A nanobody against a HigA family antidote protein

The target is an addiction module antidote protein of the HigA family, from Alphaproteobacteria, and the sequence may cover just one domain. Its site combines a hydrophobic patch rich in phenylalanine with an acidic edge and a proline-containing stretch near the N-terminus.

Target sequence: MLKSPITTDDLLPNPHPGAGFREDLFEAGDISIEETAAATGLSVNALNGFLDGTHRVDADFDLRFGRYFGFSKGFFLRLQNAYDLEEVQRAAGAEIDRIQPRVEHAA

Starting nanobody: DVQLVESGGGLVQAGGSLRVSCAASGRISSNGAMGWFRQAPGKEREFVAAITWTYGLTYYADSVKGRFTISRDSAKNTVYLQMNSLKPEDTAVYYCAAGRSILGLSFSGRLGPDYWGQGTQVTVSS

Backbone model:
Amino acid sequence: MLKSPITTDDLLPNPHPGAGFREDLFEAGDISIEETAAATGLSVNALNGFLDGTHRVDADFDLRFGRYFGFSKGFFLRLQNAYDLEEVQRAAGAEIDRIQPRVEHAA
Amino acid sequence: DVQLVESGGGLVQAGGSLRVSCAASGRISSNGAMGWFRQAPGKEREFVAAITWTYGLTYYADSVKGRFTISRDSAKNTVYLQMNSLKPEDTAVYYCAAGRSILGLSFSGRLGPDYWGQGTQVTVSS
């Protein structure tokens, strides 16, 4: 697995779907994790894992958390997908780029 | 510290279009978001649109959905609000805002953004 080095020193961390929400929601706001758990039916463990990037967003989480905070259905699933694609690209992008397309991508 | 400078406001006839811009000086967090709020005379400041910085995922107030488009140019550290099919009720001072996450720019205004611009006036004549 050979990959050229990243040529910029300013590559930013890949933001997981829950990044920044602990600070914005629970530390700076007046909403508690326990209140959120009670209102959404999500466990405190699932909420903490979401905030820390250790619990994946699934459809149940997206619908419950998104409903409570006023986001459209699927918003957090789209964040999870974007995060996952970037993680794989960073870890194995050079190997993936060597795969020969069977079909040229059309405009 | 982030400074936000809006531009592109002005007078436009109903049904017309206008694009406002907001340049950020300083670092926008990779998990951060930028967006737009507006305040009409005698009304509370209200959420308009937001975009996540790294992935460009968008969110809109119902009142502007389908008419306004938020976008960003990360190389220029700038967000844009393209406003089409403008109505007199869109008349307001439009404020650029930035937060550490999209939740900080939520409709409810409960948490509020971390940074605000000075605002740019948009006036829609009938």

Residues are numbered sequentially along each chain, not by an antibody scheme. Every structure and outcome here reflects how a prediction model sees the interface, and none comes from an experiment.

Initially, the binder's CDR1 lies by target Leu12, Pro13 and Ala19, and CDR2 reaches from Asn14 and Pro15 to the helix bearing Phe75 and Leu79. CDR3 covers Phe21, Leu25 and Phe71 and approaches Asp24 and Asp30. Each variant is compared with the parent, the best design so far, and replaces it only by ranking higher.

The first variant changes binder Ser101 to Asp in CDR3, and it ranks lower. The serine lies against target Gly20 and Phe21 and hydrogen-bonds to Asp24. The variant has no reliable pose, but a carboxylate here would probably repel Asp24.

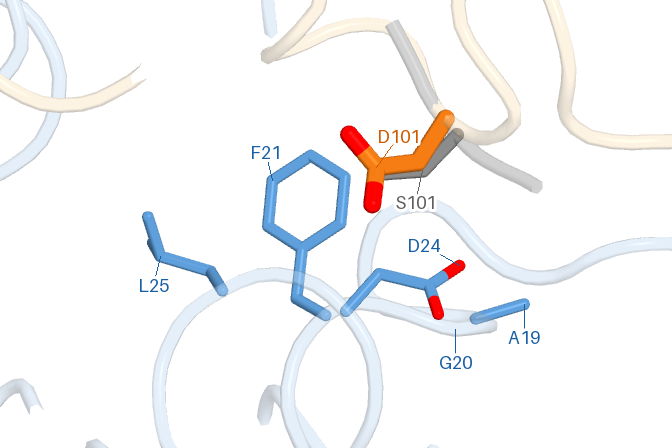
Ser101 to Asp near target Gly20, Phe21 and Asp24, with the old side chain gray, the new one orange and target residues blue. The close-ups each come from a single predicted structure, whose polar contacts are dashed; the text follows the consensus of the predictions, so the two can differ.

Changing Leu111 to Phe, also in CDR3, leaves the ranking about level, so the parent stays. Leucine touches target Asp24 and Leu25, while the ring touches Leu25 and Ile31. Binder Leu103 picks up Asp24, and Ser101 loses its backbone hydrogen bond to it. The larger residue seems to fit without adding much.

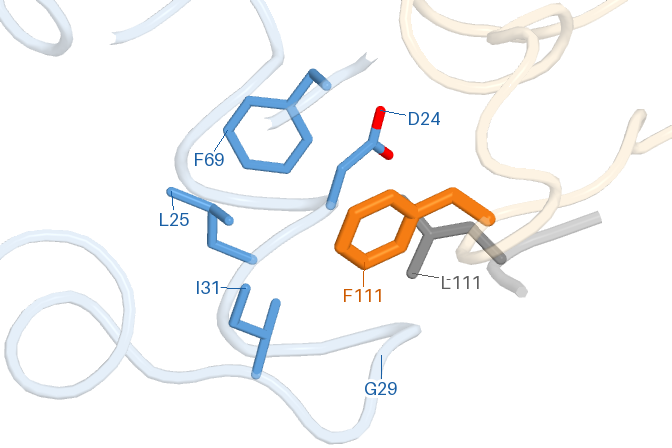
Ser30 aside, Leu111 to Phe is shown near target Asp24, Leu25 and Ile31.

Ser30 to Phe in CDR1, paired with Leu57 to Pro in CDR2, has a negative predicted effect. In the parent, Ser30 touches target Leu12 and hydrogen-bonds to the Pro13 backbone, while Leu57 rests on Phe75, Arg78 and Leu79. The variant cannot be placed with confidence. Either the lost hydroxyl or a proline that constrains the loop could be responsible.

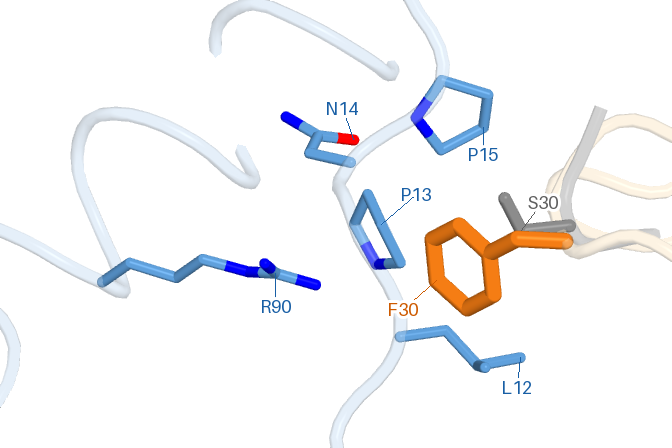
Ser30 to Phe, laid onto the parent's pose, near target Leu12, Pro13 and Pro15.

With Ser106 to Thr in CDR3, the design ranks higher and becomes the parent. Serine makes no consistent contact, whereas threonine reaches target Phe71, and the backbone of binder Gly104 gains a hydrogen bond to Asp24. The added methyl group plausibly extends the cover over the aromatic patch.

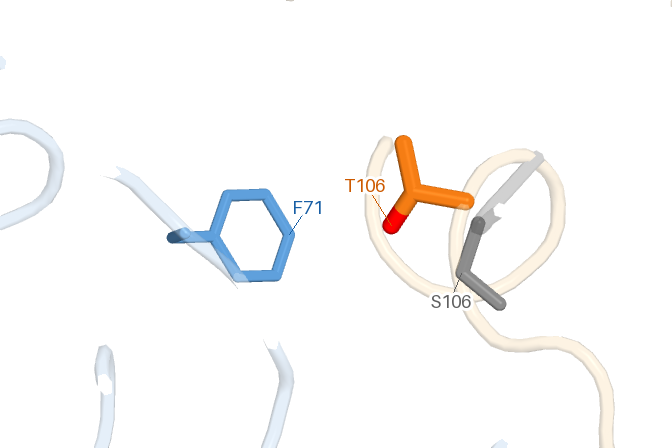
Ser106 to Thr beside target Phe71.

The next variant combines Ile102 to Leu with Leu103 to Tyr and ranks lower. Of the isoleucine's partners, target Phe21, Phe71 and Phe75, leucine keeps only Phe75. The tyrosine retains Phe21 and Phe71 but trades Leu25 and Phe69 for Phe76 and a hydrogen bond to the Pro17 backbone. The pose shifts, and CDR2 loses contact with Gly70 and Phe75, suggesting that this pair of CDR3 side chains fits the patch poorly.

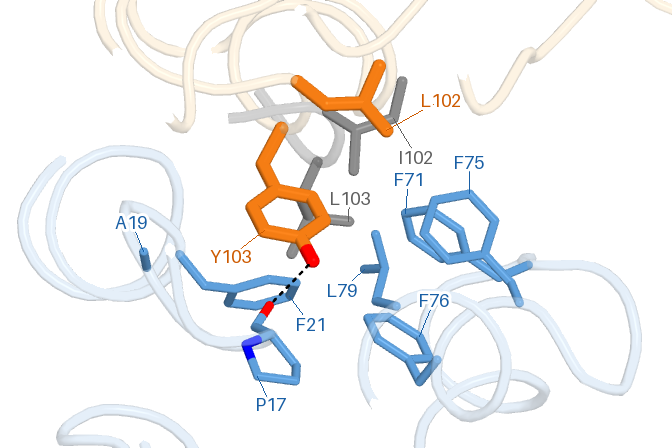
Leu103 to Tyr and Ile102 to Leu among target Pro17, Phe21, Phe71, Phe75 and Phe76.

Tyr55 to Ser in CDR2, together with Arg100 to Ile in CDR3, ranks far lower. The tyrosine hydrogen-bonds to target Asn14 and lies against Pro15 and Ala82, while the arginine only grazes Gly20, Glu23 and Asp24. No dependable pose emerges. Losing the ring is an obvious suspect, but a positive charge also disappears beside acidic residues.

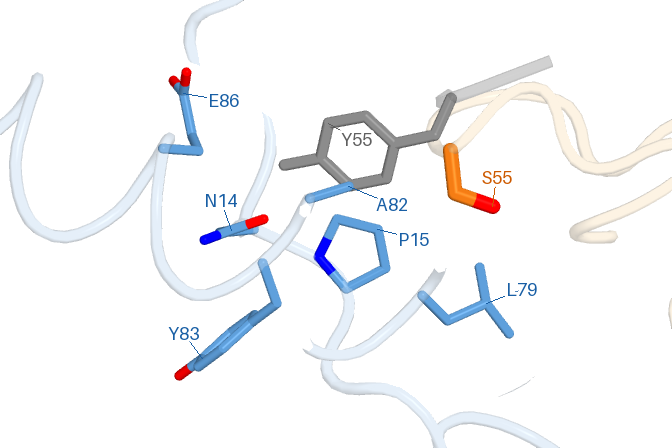
Tyr55 to Ser, overlaid on the parent's pose, near target Asn14, Pro15 and Ala82.

For Leu111 to Ala, the predicted effect is strongly negative. In this parent the leucine contacts target Asp24 and Ala28, and with alanine the placement becomes uncertain. Since phenylalanine is tolerated, hydrophobic bulk here probably helps seat CDR3.

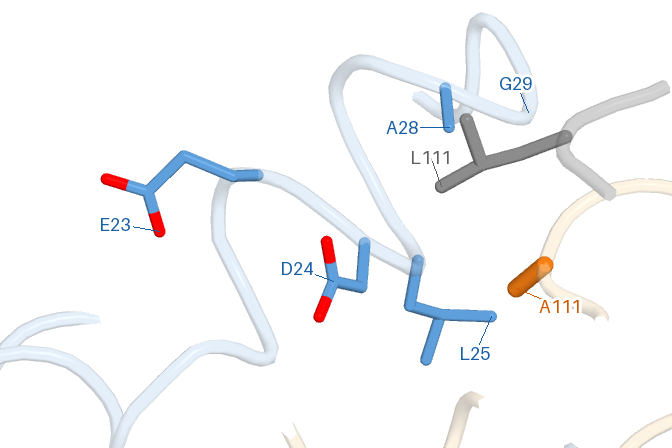
Leu111 to Ala near target Asp24, Leu25 and Ala28.

Leu103 to Val ranks below the parent. Valine keeps target Phe21 and Leu25 and touches Asp24, but no longer reaches Phe69 or Phe71. Binder Leu57, Ser101 and Ile102 also lose aromatic contacts, so in this setting the shorter side chain appears to loosen the surrounding packing.

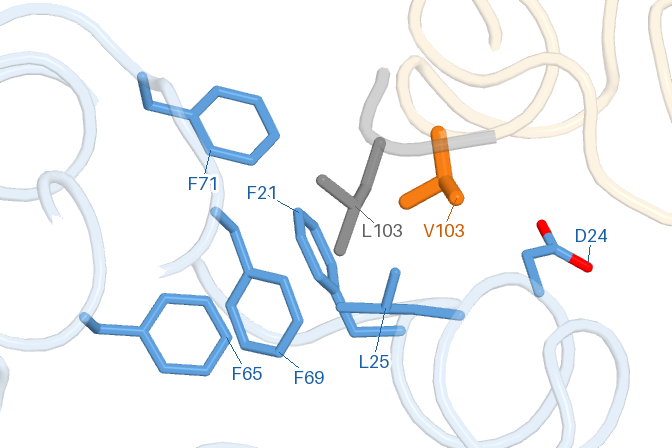
Leu103 to Val among target Phe21, Leu25, Phe69 and Phe71.

Substituting Arg100 to Asp also lowers the ranking. Both residues only skim the target around Gly20 and Asp24, and binder Tyr59 loses its packing against Gly70. The direct contacts explain little, though a negative charge near Glu23 and Asp24 is likely unfavorable.

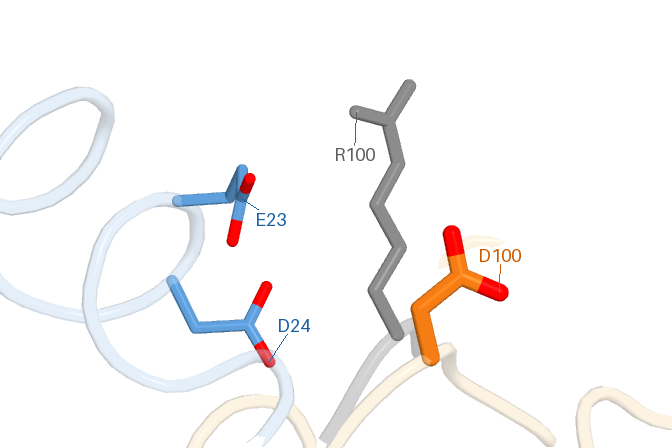
Arg100 to Asp near target Glu23 and Asp24.

A variant carrying Asn31 to Asp in CDR1 and Tyr59 to Ser in CDR2 ranks far lower. The parent's asparagine touches target Ala19, and its tyrosine lies on Gly70 and Phe71, hydrogen-bonding to the Gly70 backbone. Without a trustworthy pose, the new charge and the lost ring both remain possible causes.

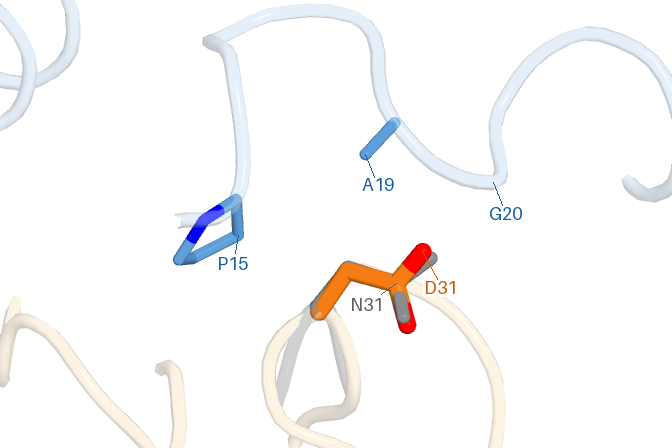
Asn31 to Asp, superposed on the parent's pose, near target Pro15, Ala19 and Gly20.

Asn31 to Ser has a positive predicted effect and is carried forward. Serine keeps the contact with target Ala19, and binder Arg110 in CDR3 gains one with Ala28. A smaller neutral residue may sit more comfortably here, although the contacts offer no clear explanation.

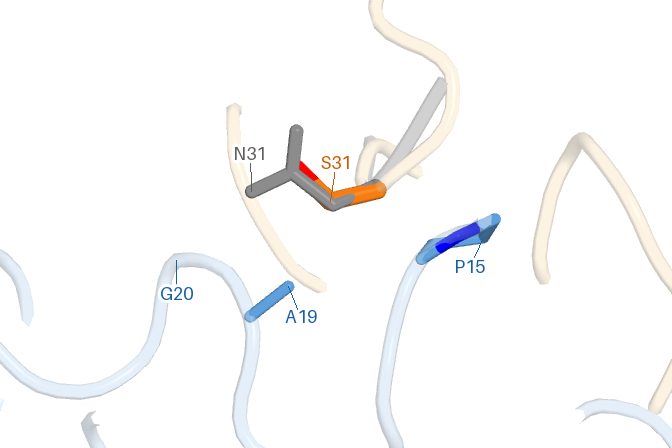
Asn31 to Ser near target Pro15, Ala19 and Gly20.

Tyr59 to Leu, combined with Leu103 to Val, ranks higher, and both enter the parent. Leu59 gives up target Gly70, hydrogen bond included, but keeps Phe71 and adds Phe75. Val103 holds Phe21, Leu25 and Phe71 while releasing Asp24 and Phe69, and binder Gly104 loses its bond to Asp24. Valine alone ranked lower earlier, so its effect seems to depend on context. Leu59 may compensate, but it is never tried alone, and the parent has also acquired Ser31.

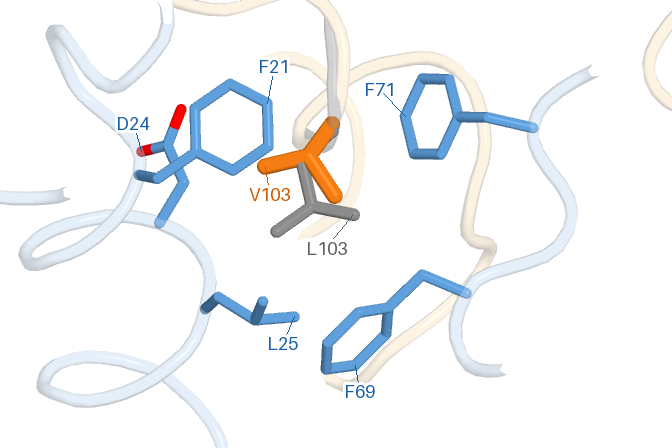
Leu103 to Val, in the variant with Tyr59 to Leu, near target Phe21, Leu25 and Phe71.

The predicted effect of Ile102 to Val with Phe107 to Thr, both in CDR3, is positive, making this the new parent. Valine preserves the contacts with target Phe21, Phe71 and Phe75, while threonine abandons Phe69. Binder Ser108 now hydrogen-bonds to the Phe69 backbone, and Arg110 forms a backbone-to-backbone bond with Asp24 as Ser101 loses its own backbone bond there. The smaller side chains may let the loop resettle, though neither can be credited separately.

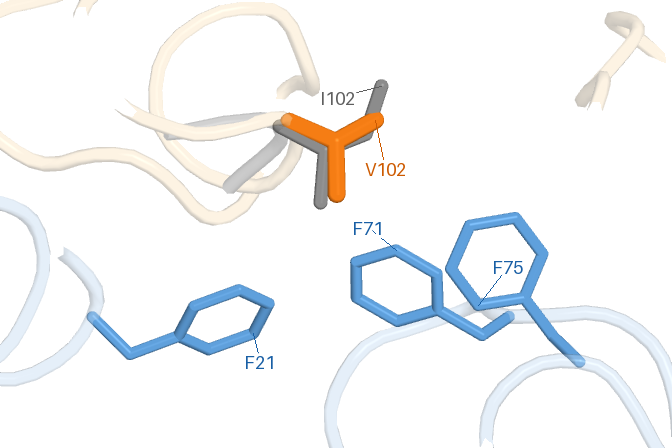
Ile102 to Val against target Phe21, Phe71 and Phe75.

Gly104 to Phe in CDR3 ranks lower. Glycine just brushes target Asp24, and the ring finds no steady partner. The pose moves: CDR2 makes new contacts, including Tyr55 with target Glu86, but Ser31 leaves Ala19, Leu57 leaves Phe75 and Leu59 leaves Phe71. The loop may need glycine's small size or backbone freedom.

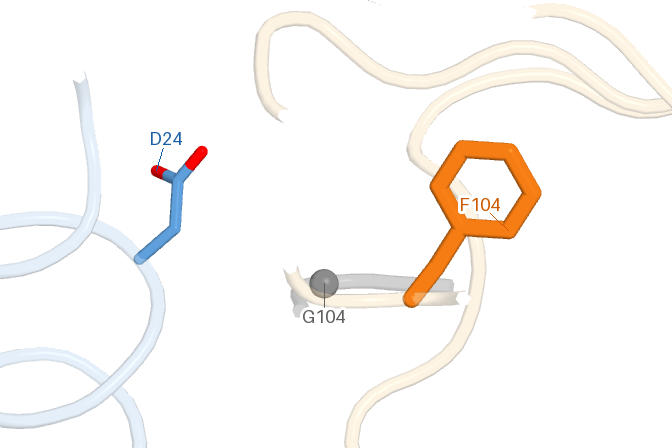
Gly104 to Phe near target Asp24.

Taken together, Arg100 to Thr and Arg110 to Ile have a negative predicted effect. In this parent, Arg100 forms a salt bridge with target Asp24 and Arg110 forms one with Asp30. Threonine offers Asp24 a neutral hydrogen bond instead, and isoleucine lies against Gly29 and Ile31, without the backbone bond to Asp24. Binder Asp114 also comes close to Asp24, so a poorer match of charges is the likely cost.

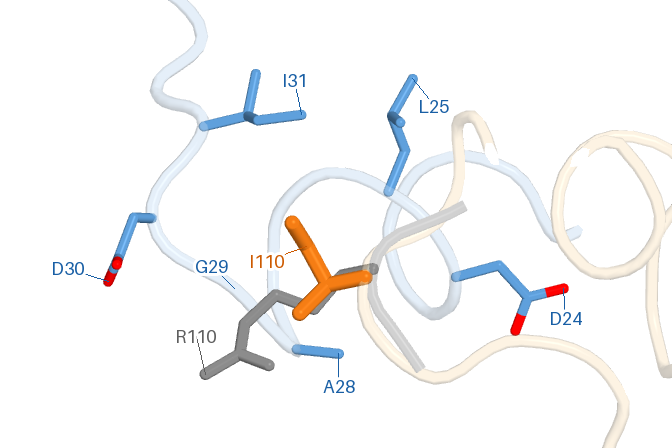
Arg110 to Ile near target Asp24, Gly29, Asp30 and Ile31.

Pairing Arg100 to Thr with Leu111 to Gly also ranks lower. A hydrogen bond again replaces the salt bridge to target Asp24, and glycine drops the contact with Ala28. Ser101 regains its backbone bond, but Ser108 and Arg110 lose their bonds to the target backbone, and Asp114 again nears Asp24. Both the lost charge and the lost bulk could contribute.

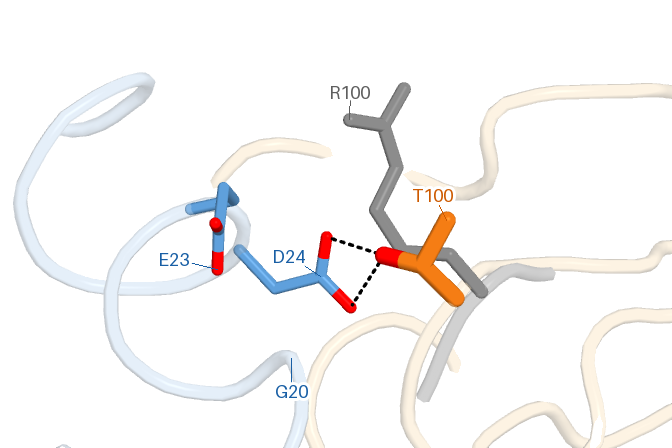
Arg100 to Thr near target Gly20, Glu23 and Asp24.

With Thr107 to Glu and Arg110 to Ile, the design ranks far lower. Neither residue at 107 contacts the target consistently. Ile110 touches target Ile31 and Phe69, giving up the Asp30 salt bridge and the backbone bond to Asp24. Binder Ser101 and Val103 also lose Phe21 and Phe71, respectively. Adding an acid while removing a base probably suits this acidic edge badly.

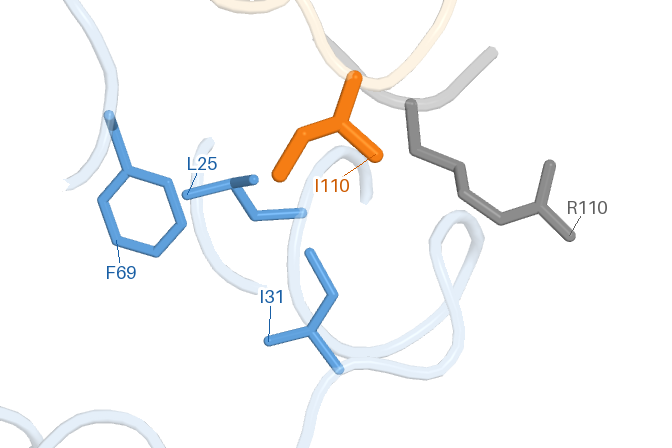
Arg110 to Ile near target Leu25, Ile31 and Phe69, with the old binder laid onto the new pose.

The best design overall carries Asn31 to Ser, Tyr59 to Leu, Ile102 to Val, Leu103 to Val, Ser106 to Thr and Phe107 to Thr. It ranks far higher than the start, and its interface is predicted with confidence.

Final nanobody: DVQLVESGGGLVQAGGSLRVSCAASGRISSSGAMGWFRQAPGKEREFVAAITWTYGLTLYADSVKGRFTISRDSAKNTVYLQMNSLKPEDTAVYYCAAGRSVVGLTTSGRLGPDYWGQGTQVTVSS

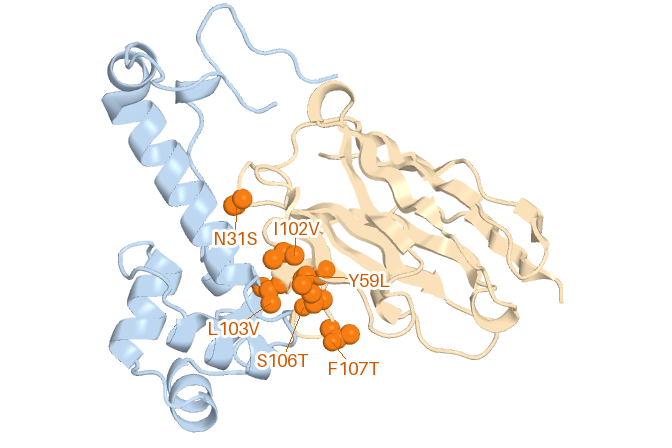
The final complex, with the target pale blue, the binder pale orange and side chains that differ from the start as orange spheres.

The predictions favor aliphatic side chains over the target's Phe21, Phe71 and Phe75, supplied by binder Leu57, Leu59, Val102 and Val103, whose sizes are best judged together. Along the acidic edge, they favor Arg100 and Ser101 facing Asp24, Arg110 facing Asp30, and a large hydrophobic residue at 111. Ser108 bonds to the target's Phe69 backbone, and threonine suits position 106. Near the target's N-terminus, the preferred design has small polar residues at 30 and 31 and Tyr55 against Asn14 and Pro15, although Ser30 and Tyr55 are changed only in pairs. The predictions disfavor acids at 100 or 101, removing the arginines, shrinking Leu111 and putting a bulky ring in place of Gly104.